# Mutating a minibinder against a DUF3846 domain

The target is a DUF3846 domain-containing protein from Micrococcaceae.

Target sequence: MDTTKYTALIIPDDDAEAVRVERLEYNPEVLEGLVCGVLEDVIRGDWCVYLNAEGHYANHPVNARAARLMQECGVDDVVVPRGTAVFLGRGRNWGSAADVPEHLIRRAEQLFGGSGMAA

Starting binder, the first template: PPPSEEEYQAYQALVLAKTHEFVREGRSEAELEAYVRELLKDNPEAEAFFMERARRYRAHFLARQ

Computed backbone of the complex, before any changes:
């Protein structure tokens, strides 16, 4: 069984929950569990973010912290993140991943660190 | 090579929308698979990736009906 893990940055939609960095198995069951539904992902440069594909339909609350990070680290983004957002690094091929880039972690710390990022 | 952002987003949006449509219309999994196969016949890596995603979308949408 392939259990390769990658470092992910997780921004919960509930801002009472801390932004956290975790080691995750890159498989659809793990990611679907975190976003509480089926996946869509947005690719930008050296990173990607996984979101609930039904956020638009279900009118889930906007994830303001994820939106802010995406704005700071992307060019223009027509996708409004809703629900929990899971950031990973962009993989080499279709359906692959990498560790989330350090520049995203540092930016998240700058933006949200006053509320205590989880280790 | 890694896919372009535009290419990825276009295929993802299309597969999501078509899976919704096929479930709404009561079309079979085989019909959905045939659609994905034809859509991505020139890109086997993308076909394999989006085939799995389409199946997961379909299973989810059916359970939610």
């Amino acid at each position: 069984m392939d259990t390769t893990k990658y470092t992910a940055l997780i921004i919960p939609d509930d801002d009472a929950e801390a932004v956290r960095v975790e080691r995750l198995e890159y498989n659809p069951e793990v990611l679907e569990g975190l976003v509480c539904g089926v996946l869509e992902d947005v690719i930008r440069g050296d990173w990607c973010v996984y979101l609930n594909a039904e956020g638009h339909y279900a009118n889930h609350p906007v994830n303001a912290r994820a939106a802010r990070l995406m704005q700071e680290c992307g060019v223009d983004d027509v996708v409004v993140p809703r629900g929990t957002a899971v950031f990973l690094g962009r993989g080499r091929n279709w359906g692959s991943a990498a560790d989330v880039p350090e520049h995203l972690i540092r930016r998240a710390e700058q933006l949200f660190g006053g509320s205590g990022m989880a280790a | 090579p890694p896919p372009s952002e535009e290419e990825y987003q276009a295929y993802q949006a299309l597969v999501l929308a078509k899976t919704h449509e096929f479930v709404r219309e009561g079309r079979s999994e085989a019909e959905l698979e045939a659609y994905v196969r034809e859509l991505l016949k020139d890109n086997p890596e993308a076909e394999a990736f989006f085939m799995e995603r389409a199946r997961r979308y379909r299973a989810h949408f059916l359970a939610r009906q």

All structures and binding effects here are computed, not measured.

## Around target Trp94 and Asp41

Binder Asn43 sits in a loop and only grazes target Trp94. Does N43H hurt binding?

No, it is predicted to help, and this variant becomes the template. His43 makes no lasting contact with the target. Binder Pro2 settles against target Trp94 as binder Glu7 and Glu45 leave it, and binder Pro3 loses its backbone hydrogen bond to target Arg90. These shifts do not readily explain the gain.

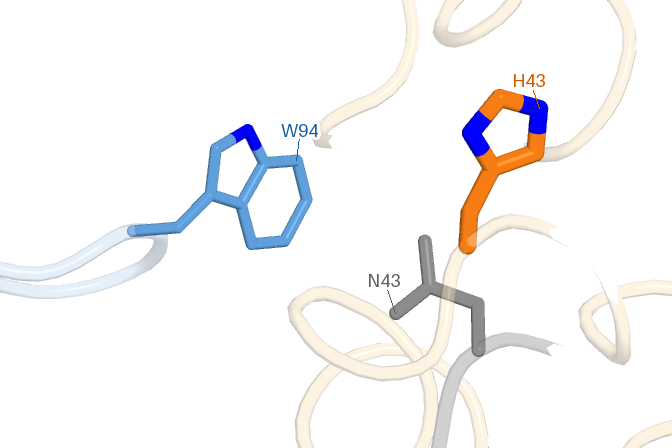
N43H beside target Trp94, with the old side chain gray, the new one orange and the target blue. The close-ups each come from a single predicted structure, whose polar contacts are dashed; only those that persist from model to model count as bonds in the text.

Binder Arg53, in helix 3, forms a salt bridge with target Asp41, and both rests on target Leu39 and hydrogen-bonds to its backbone. Should we worry about R53K?

Yes, binding is predicted to worsen, so Arg53 stays. Lysine keeps the salt bridge but loses hold of target Leu39. Charge alone seems insufficient: arginine's broad guanidinium group can serve several partners at once.

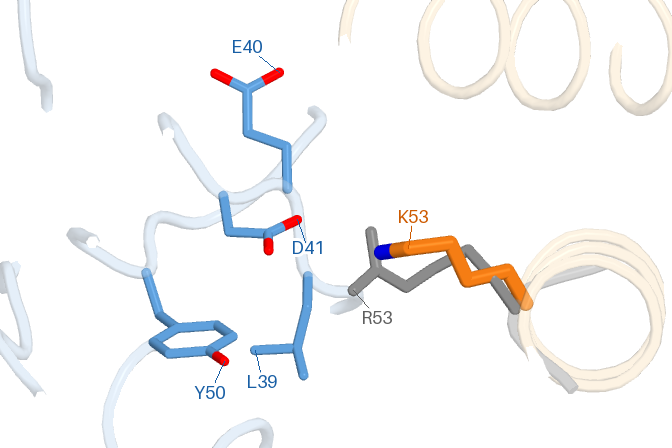
R53K with target Leu39, Glu40, Asp41 and Tyr50.

In the binder, His20 of helix 1 has no regular partner, while in helix 3 Glu45 brushes target Trp94 and Ala46 lies against it. With H20R, E45I and A46G, is binding tightened or loosened?

Tightened, by the look of the prediction, and all three mutations enter the template. Arg20 reaches target Tyr57, Ile45 covers target Asn93 and Trp94, and Gly46 hardly meets that tryptophan. Binder Tyr11 and Leu40 gain contact with its ring as binder Phe49 loses it. Isoleucine plausibly suits an aromatic surface better than glutamate, but no single mutation can take the credit.

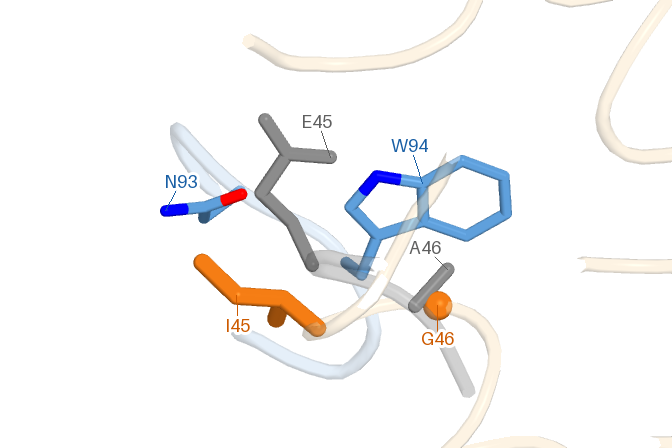
E45I and A46G near target Asn93 and Trp94, with the old binder laid onto the new pose.

## The target strand and its neighbours

Binder Glu5, in helix 1, touches target Ile43 and hydrogen-bonds to the backbone of target Gly45. Binder Tyr57, in helix 3, touches target Val38 and bonds to the backbone of target Leu39. Would E5Q with Y57H give a worse binder or a better one?

Far worse in the model, and the template stands. Both new residues keep those contacts and even add to them, but binder Gln9 and His60 lose their hydrogen bonds to target Asp41 and Glu54, respectively. The cost may lie in these knock-on changes.

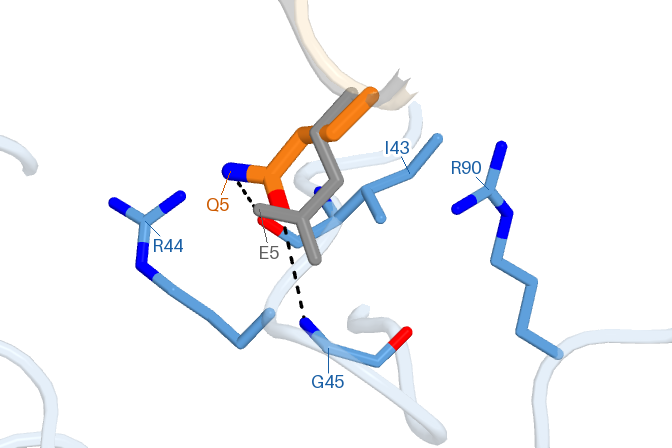
E5Q with target Ile43, Arg44, Gly45 and Arg90.

Binder Leu16, in helix 1, leans on target Ala53. What is the net effect of L16V?

A large predicted loss, so Leu16 stays. Valine makes no consistent contact with the target. It is also hydrophobic, but is probably too short to span the gap, and its branching near the backbone is less favorable in a helix.

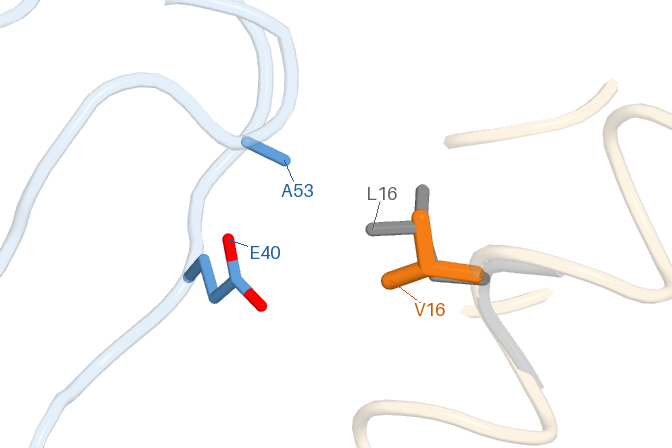
L16V with target Glu40 and Ala53.

Binder Gln12, in helix 1, lies against target Glu40 and hydrogen-bonds to the backbone of target Asp41, while binder Gly46 skims target Trp94. Does the Q12M, G46P variant gain or lose affinity?

It is predicted to lose a great deal and is set aside. Met12, whose side chain cannot donate that hydrogen bond, disengages. Pro46 meets target Trp94, but binder Tyr11 and Leu40 leave it. The missing bond, strain from proline in helix 3, or both could be responsible.

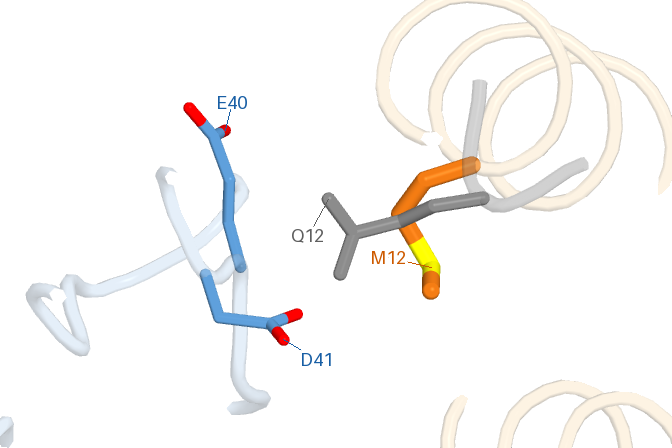
Q12M with target Glu40 and Asp41.

In helix 3, binder Ile45 covers target Asn93 and Trp94, and binder His60 touches target Val38 and hydrogen-bonds to target Glu54. Do I45M and H60M hurt binding?

Yes, predicted binding weakens, and neither is kept. Met45 retains the same partners. Met60 lies against target Val38, Ala53 and Glu54 without the hydrogen bond, and binder Phe61 leaves that glutamate. Extra nonpolar contact may be a poor trade for a polar bond, though the two mutations cannot be judged separately.

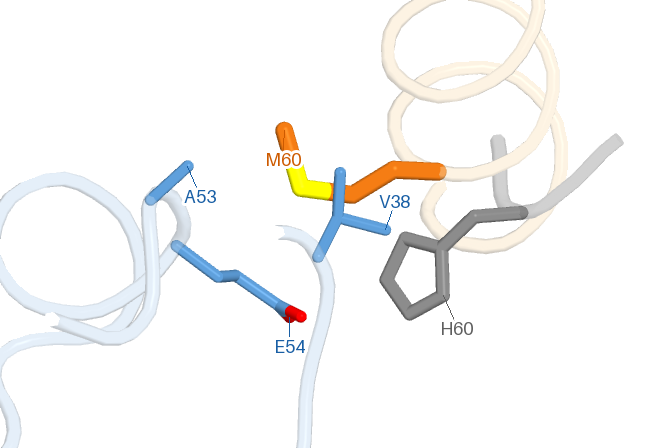
H60M with target Val38, Ala53 and Glu54.

Now take binder Ile45, on target Asn93 and Trp94, together with binder Tyr57, on target Val38 and the Leu39 backbone. Are I45E and Y57F cause for concern?

Yes, binding is expected to fall sharply, and the template is unchanged. Glu45 keeps the same neighbours, and Phe57 still meets target Val38, but it lacks the hydroxyl that bonded to the backbone. That loss is a likely cause, although returning a charge to the tryptophan's surroundings may contribute.

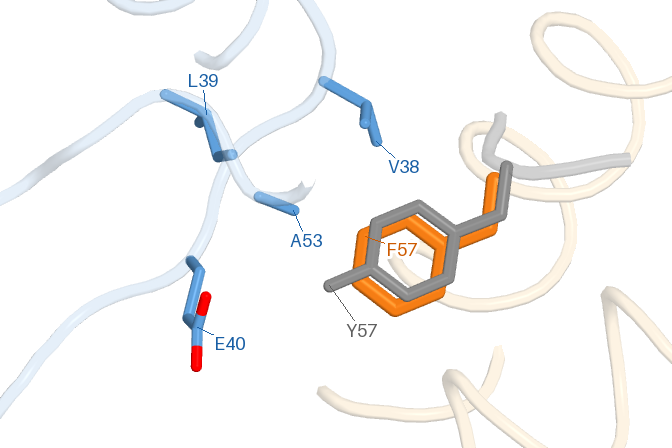
Y57F with target Val38, Leu39, Glu40 and Ala53.

## The target helix at Pro28 and Glu32

Along binder helix 3, Phe49 touches target Gly95, Arg56 lies across target Pro28 and Glu32 with a salt bridge to the latter, and Phe61 touches target Glu54. Do F49Q, R56K and F61D tighten or loosen binding?

They loosen it greatly in the model, and none is carried forward. Gln49 gains a hydrogen bond to target Trp94, but Lys56 keeps only the salt bridge and Asp61 loses contact. Reduced packing could matter, as could a new negative charge near target Glu54.

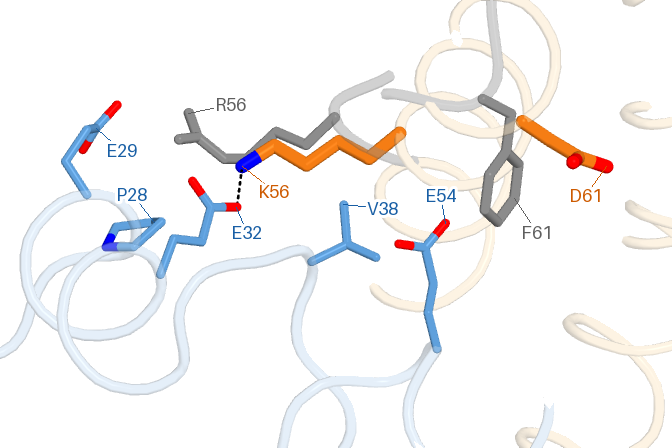
R56K and F61D with target Pro28, Glu29, Glu32, Val38 and Glu54.

Binder Arg20 rests on target Tyr57, binder Leu40 in helix 2 on target Trp94, and binder Arg56 on target Pro28 and Glu32. Would R20P, L40F and R56K make a better binder or a worse one?

A much worse one, by prediction, so the template holds. Pro20 and Phe40 both disengage, and Lys56 again keeps the salt bridge without the packing. Proline may also distort helix 1, since it has no backbone NH to donate, but the blame cannot be divided.

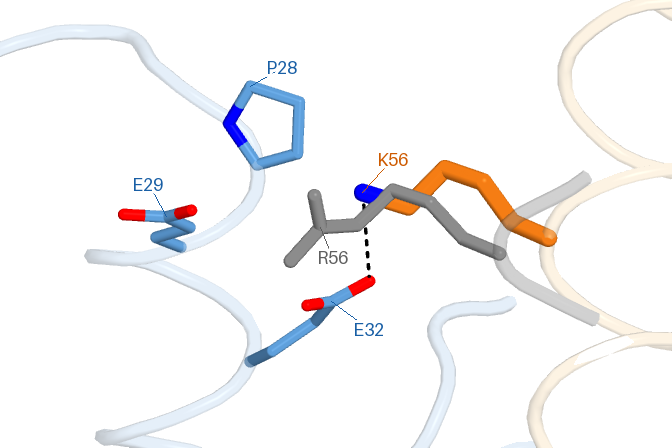
R56K with target Pro28, Glu29 and Glu32.

## Between target Ile43 and Trp94

In helix 1, binder Tyr8 hydrogen-bonds to target Asp41 and nestles among target Asp41, Ile43 and Trp94. Binder Gln9 bonds to the backbone of that aspartate. What is the net effect of Y8Q with Q9H?

A predicted gain, and both join the template. Gln8 still touches target Ile43 and Trp94 but now hydrogen-bonds to the tryptophan, while His9 lies on that isoleucine and bonds to its backbone. Binder Pro2 and Phe49 return to target Trp94 as binder Tyr11 and Leu40 withdraw. The pair may place its hydrogen bonds more favorably, enough to offset losing a large aromatic ring.

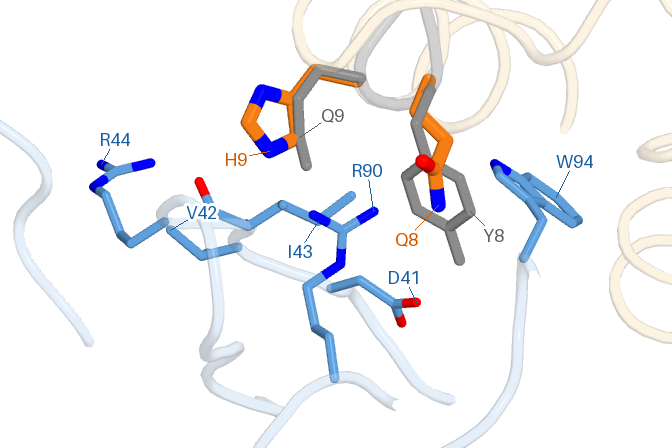
Y8Q and Q9H with target Asp41 through Arg44, Arg90 and Trp94.

## The face of binder helix 3

Binder Glu52 only just reaches target Pro28. Does the E52D variant gain or lose affinity?

Neither: predicted affinity is about the same, and the template keeps Glu52. Aspartate is equally peripheral, though binder Arg56 loses its packing against target Glu32. Shortening a side chain at the rim while preserving its charge seems to matter little here.

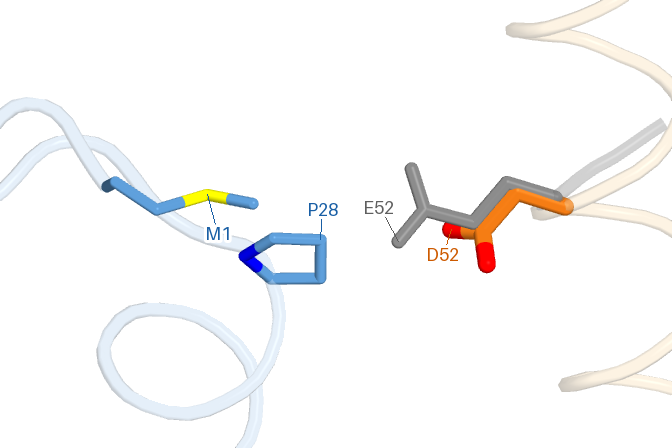
E52D with target Met1 and Pro28.

Binder Phe49 now sits against target Trp94, with binder Glu52 still at the fringe of target Pro28. Do F49I and E52F hurt binding?

Yes, severely in the prediction, and both are discarded. The binder can no longer be placed reliably on the target, so there are no new contacts to interpret. Removing the aromatic ring at 49 or adding a bulky one at 52 could be the cause.

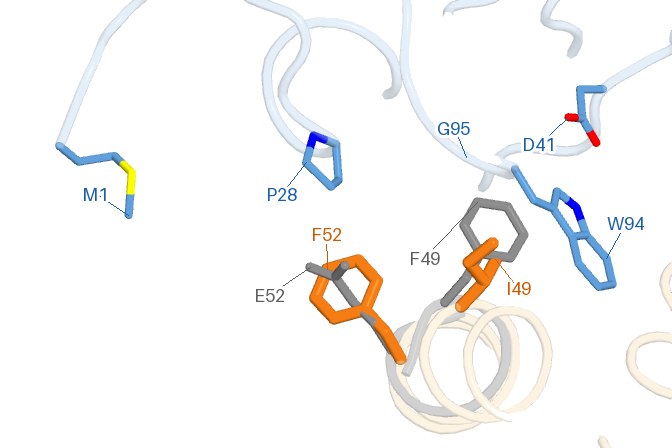
F49I and E52F with target Met1, Pro28, Asp41, Trp94 and Gly95.

Binder Arg56 stretches over target Pro28 and pairs with target Glu32. Should R56E worry us?

Yes, binding is predicted to worsen greatly, so Arg56 stays. The modelled complex has no dependable arrangement. Reversing the charge probably turns a salt bridge into repulsion from this acidic target helix.

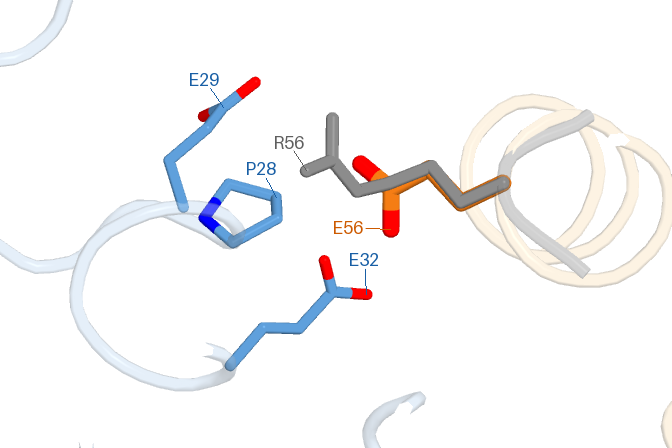
R56E with target Pro28, Glu29 and Glu32.

Return to binder Phe49, whose ring meets target Trp94. With F49V alone, is binding tightened or loosened?

Much loosened, the model suggests, and Phe49 remains. Valine still touches the tryptophan, so the list of partners does not explain the drop. A small branched side chain may be unable to replace a broad aromatic surface, which would also fit the result for the variant carrying F49I.

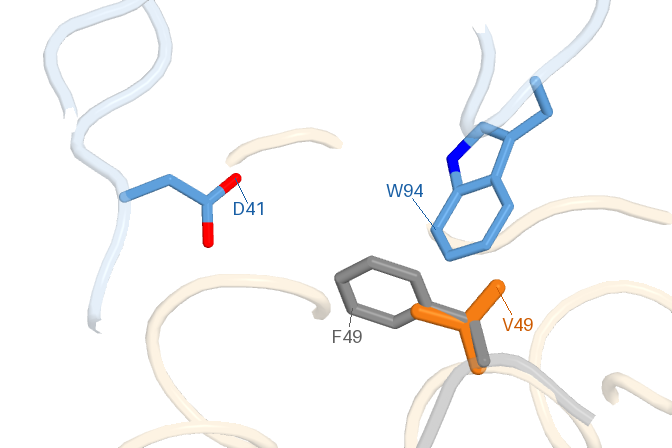
F49V with target Asp41 and Trp94.

## Across both contacting helices

Binder Arg20 now forms a salt bridge with target Glu54 while touching target Tyr57. Binder Arg53 holds target Leu39 and Asp41, and binder Arg56 holds target Pro28 and Glu32. With R20H, R53E and R56A, would this binder fare worse against the target, or better?

Far worse, as computed, and the template keeps its arginines. No trustworthy binding geometry emerges. The variant presumably forfeits their salt bridges and sets a negative charge against target Asp41, though each mutation's share is unknown.

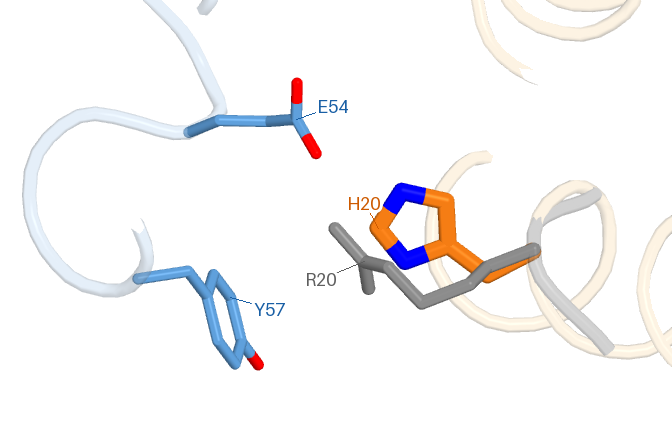
R20H near target Glu54 and Tyr57, with the variant laid onto the earlier design's pose.

In helix 3, binder Glu52 and Arg64 make only glancing contact with target Pro28 and Glu54, respectively. What is the net effect of E52M with R64Y?

A large predicted loss, so neither is adopted. Met52 settles onto target Pro28, Tyr64 finds no stable partner, and binder Arg53 loses its hydrogen bond to the backbone of target Leu39. That indirect loss, or removing a positive charge near target Glu54, may outweigh the new packing.

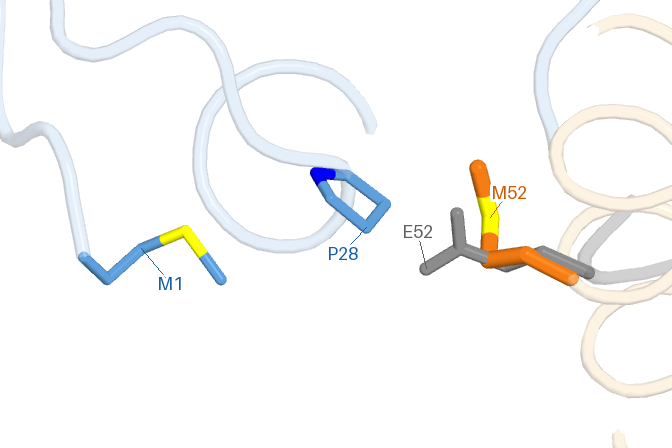
E52M with target Met1 and Pro28.

Binder Gln8 and His9 engage target Trp94 and Ile43, while binder Tyr57 touches target Val38 and bonds to the backbone of target Leu39. Does the Q8Y, H9N, Y57F variant gain or lose affinity?

It loses heavily in the prediction, leaving the template as it is. Tyr8 recovers its hydrogen bond to target Asp41, and binder Glu5 gains a salt bridge with target Arg44. However, Asn9 scarcely reaches the strand, and Phe57 again lacks the backbone bond. Losing these holds on the target backbone plausibly dominates.

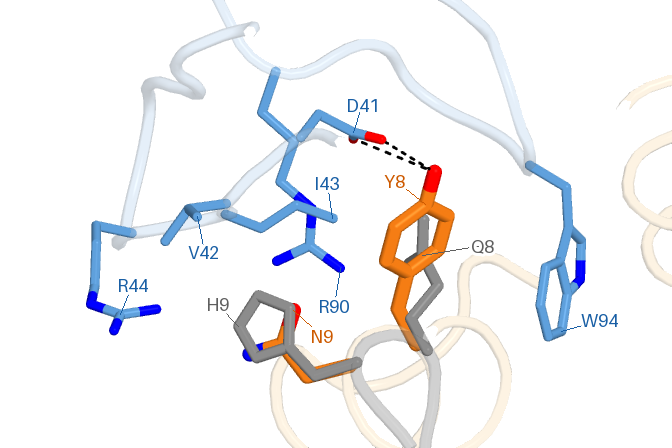
Q8Y and H9N with target Asp41 through Arg44, Arg90 and Trp94.

## The whole interface

The best design carries Y8Q, Q9H, H20R, N43H, E45I and A46G, and is predicted to bind far better than the starting binder.

Its sequence: PPPSEEEQHAYQALVLAKTREFVREGRSEAELEAYVRELLKDHPIGEAFFMERARRYRAHFLARQ

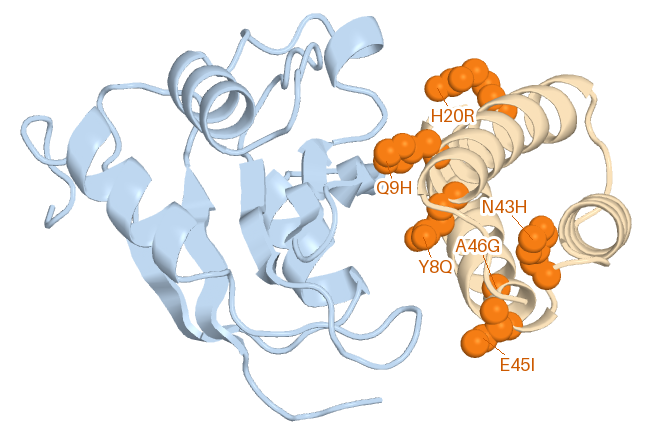
The final complex, with the target pale blue, the binder pale orange and side chains that differ from the start as orange spheres.

What does this target want from a binder? The predictions favor arginines facing its acidic residues: binder Arg53 at target Asp41, Arg56 at target Glu32 and, less directly tested, Arg20 at target Glu54. They also favor hydrogen bonds to the backbone of the target strand from Leu39 to Ile43, supplied by binder His9, Gln12, Arg53 and Tyr57. On either side, binder Glu5 bonds to target Gly45 and binder His60 to target Glu54.

For packing, they favor a leucine's reach at binder position 16, opposite target Ala53, and an aromatic ring at 49, which surrounds target Trp94 together with binder Pro2, Pro3, Gln8 and Ile45.

The clearest things to avoid, each tested alone, are valine at binder position 16 or 49, lysine at 53 and a negative charge at 56. Combined mutations also argue, less firmly, against prolines within the binder's helices and against trading hydrogen-bonding side chains at 12, 57 or 60 for nonpolar ones.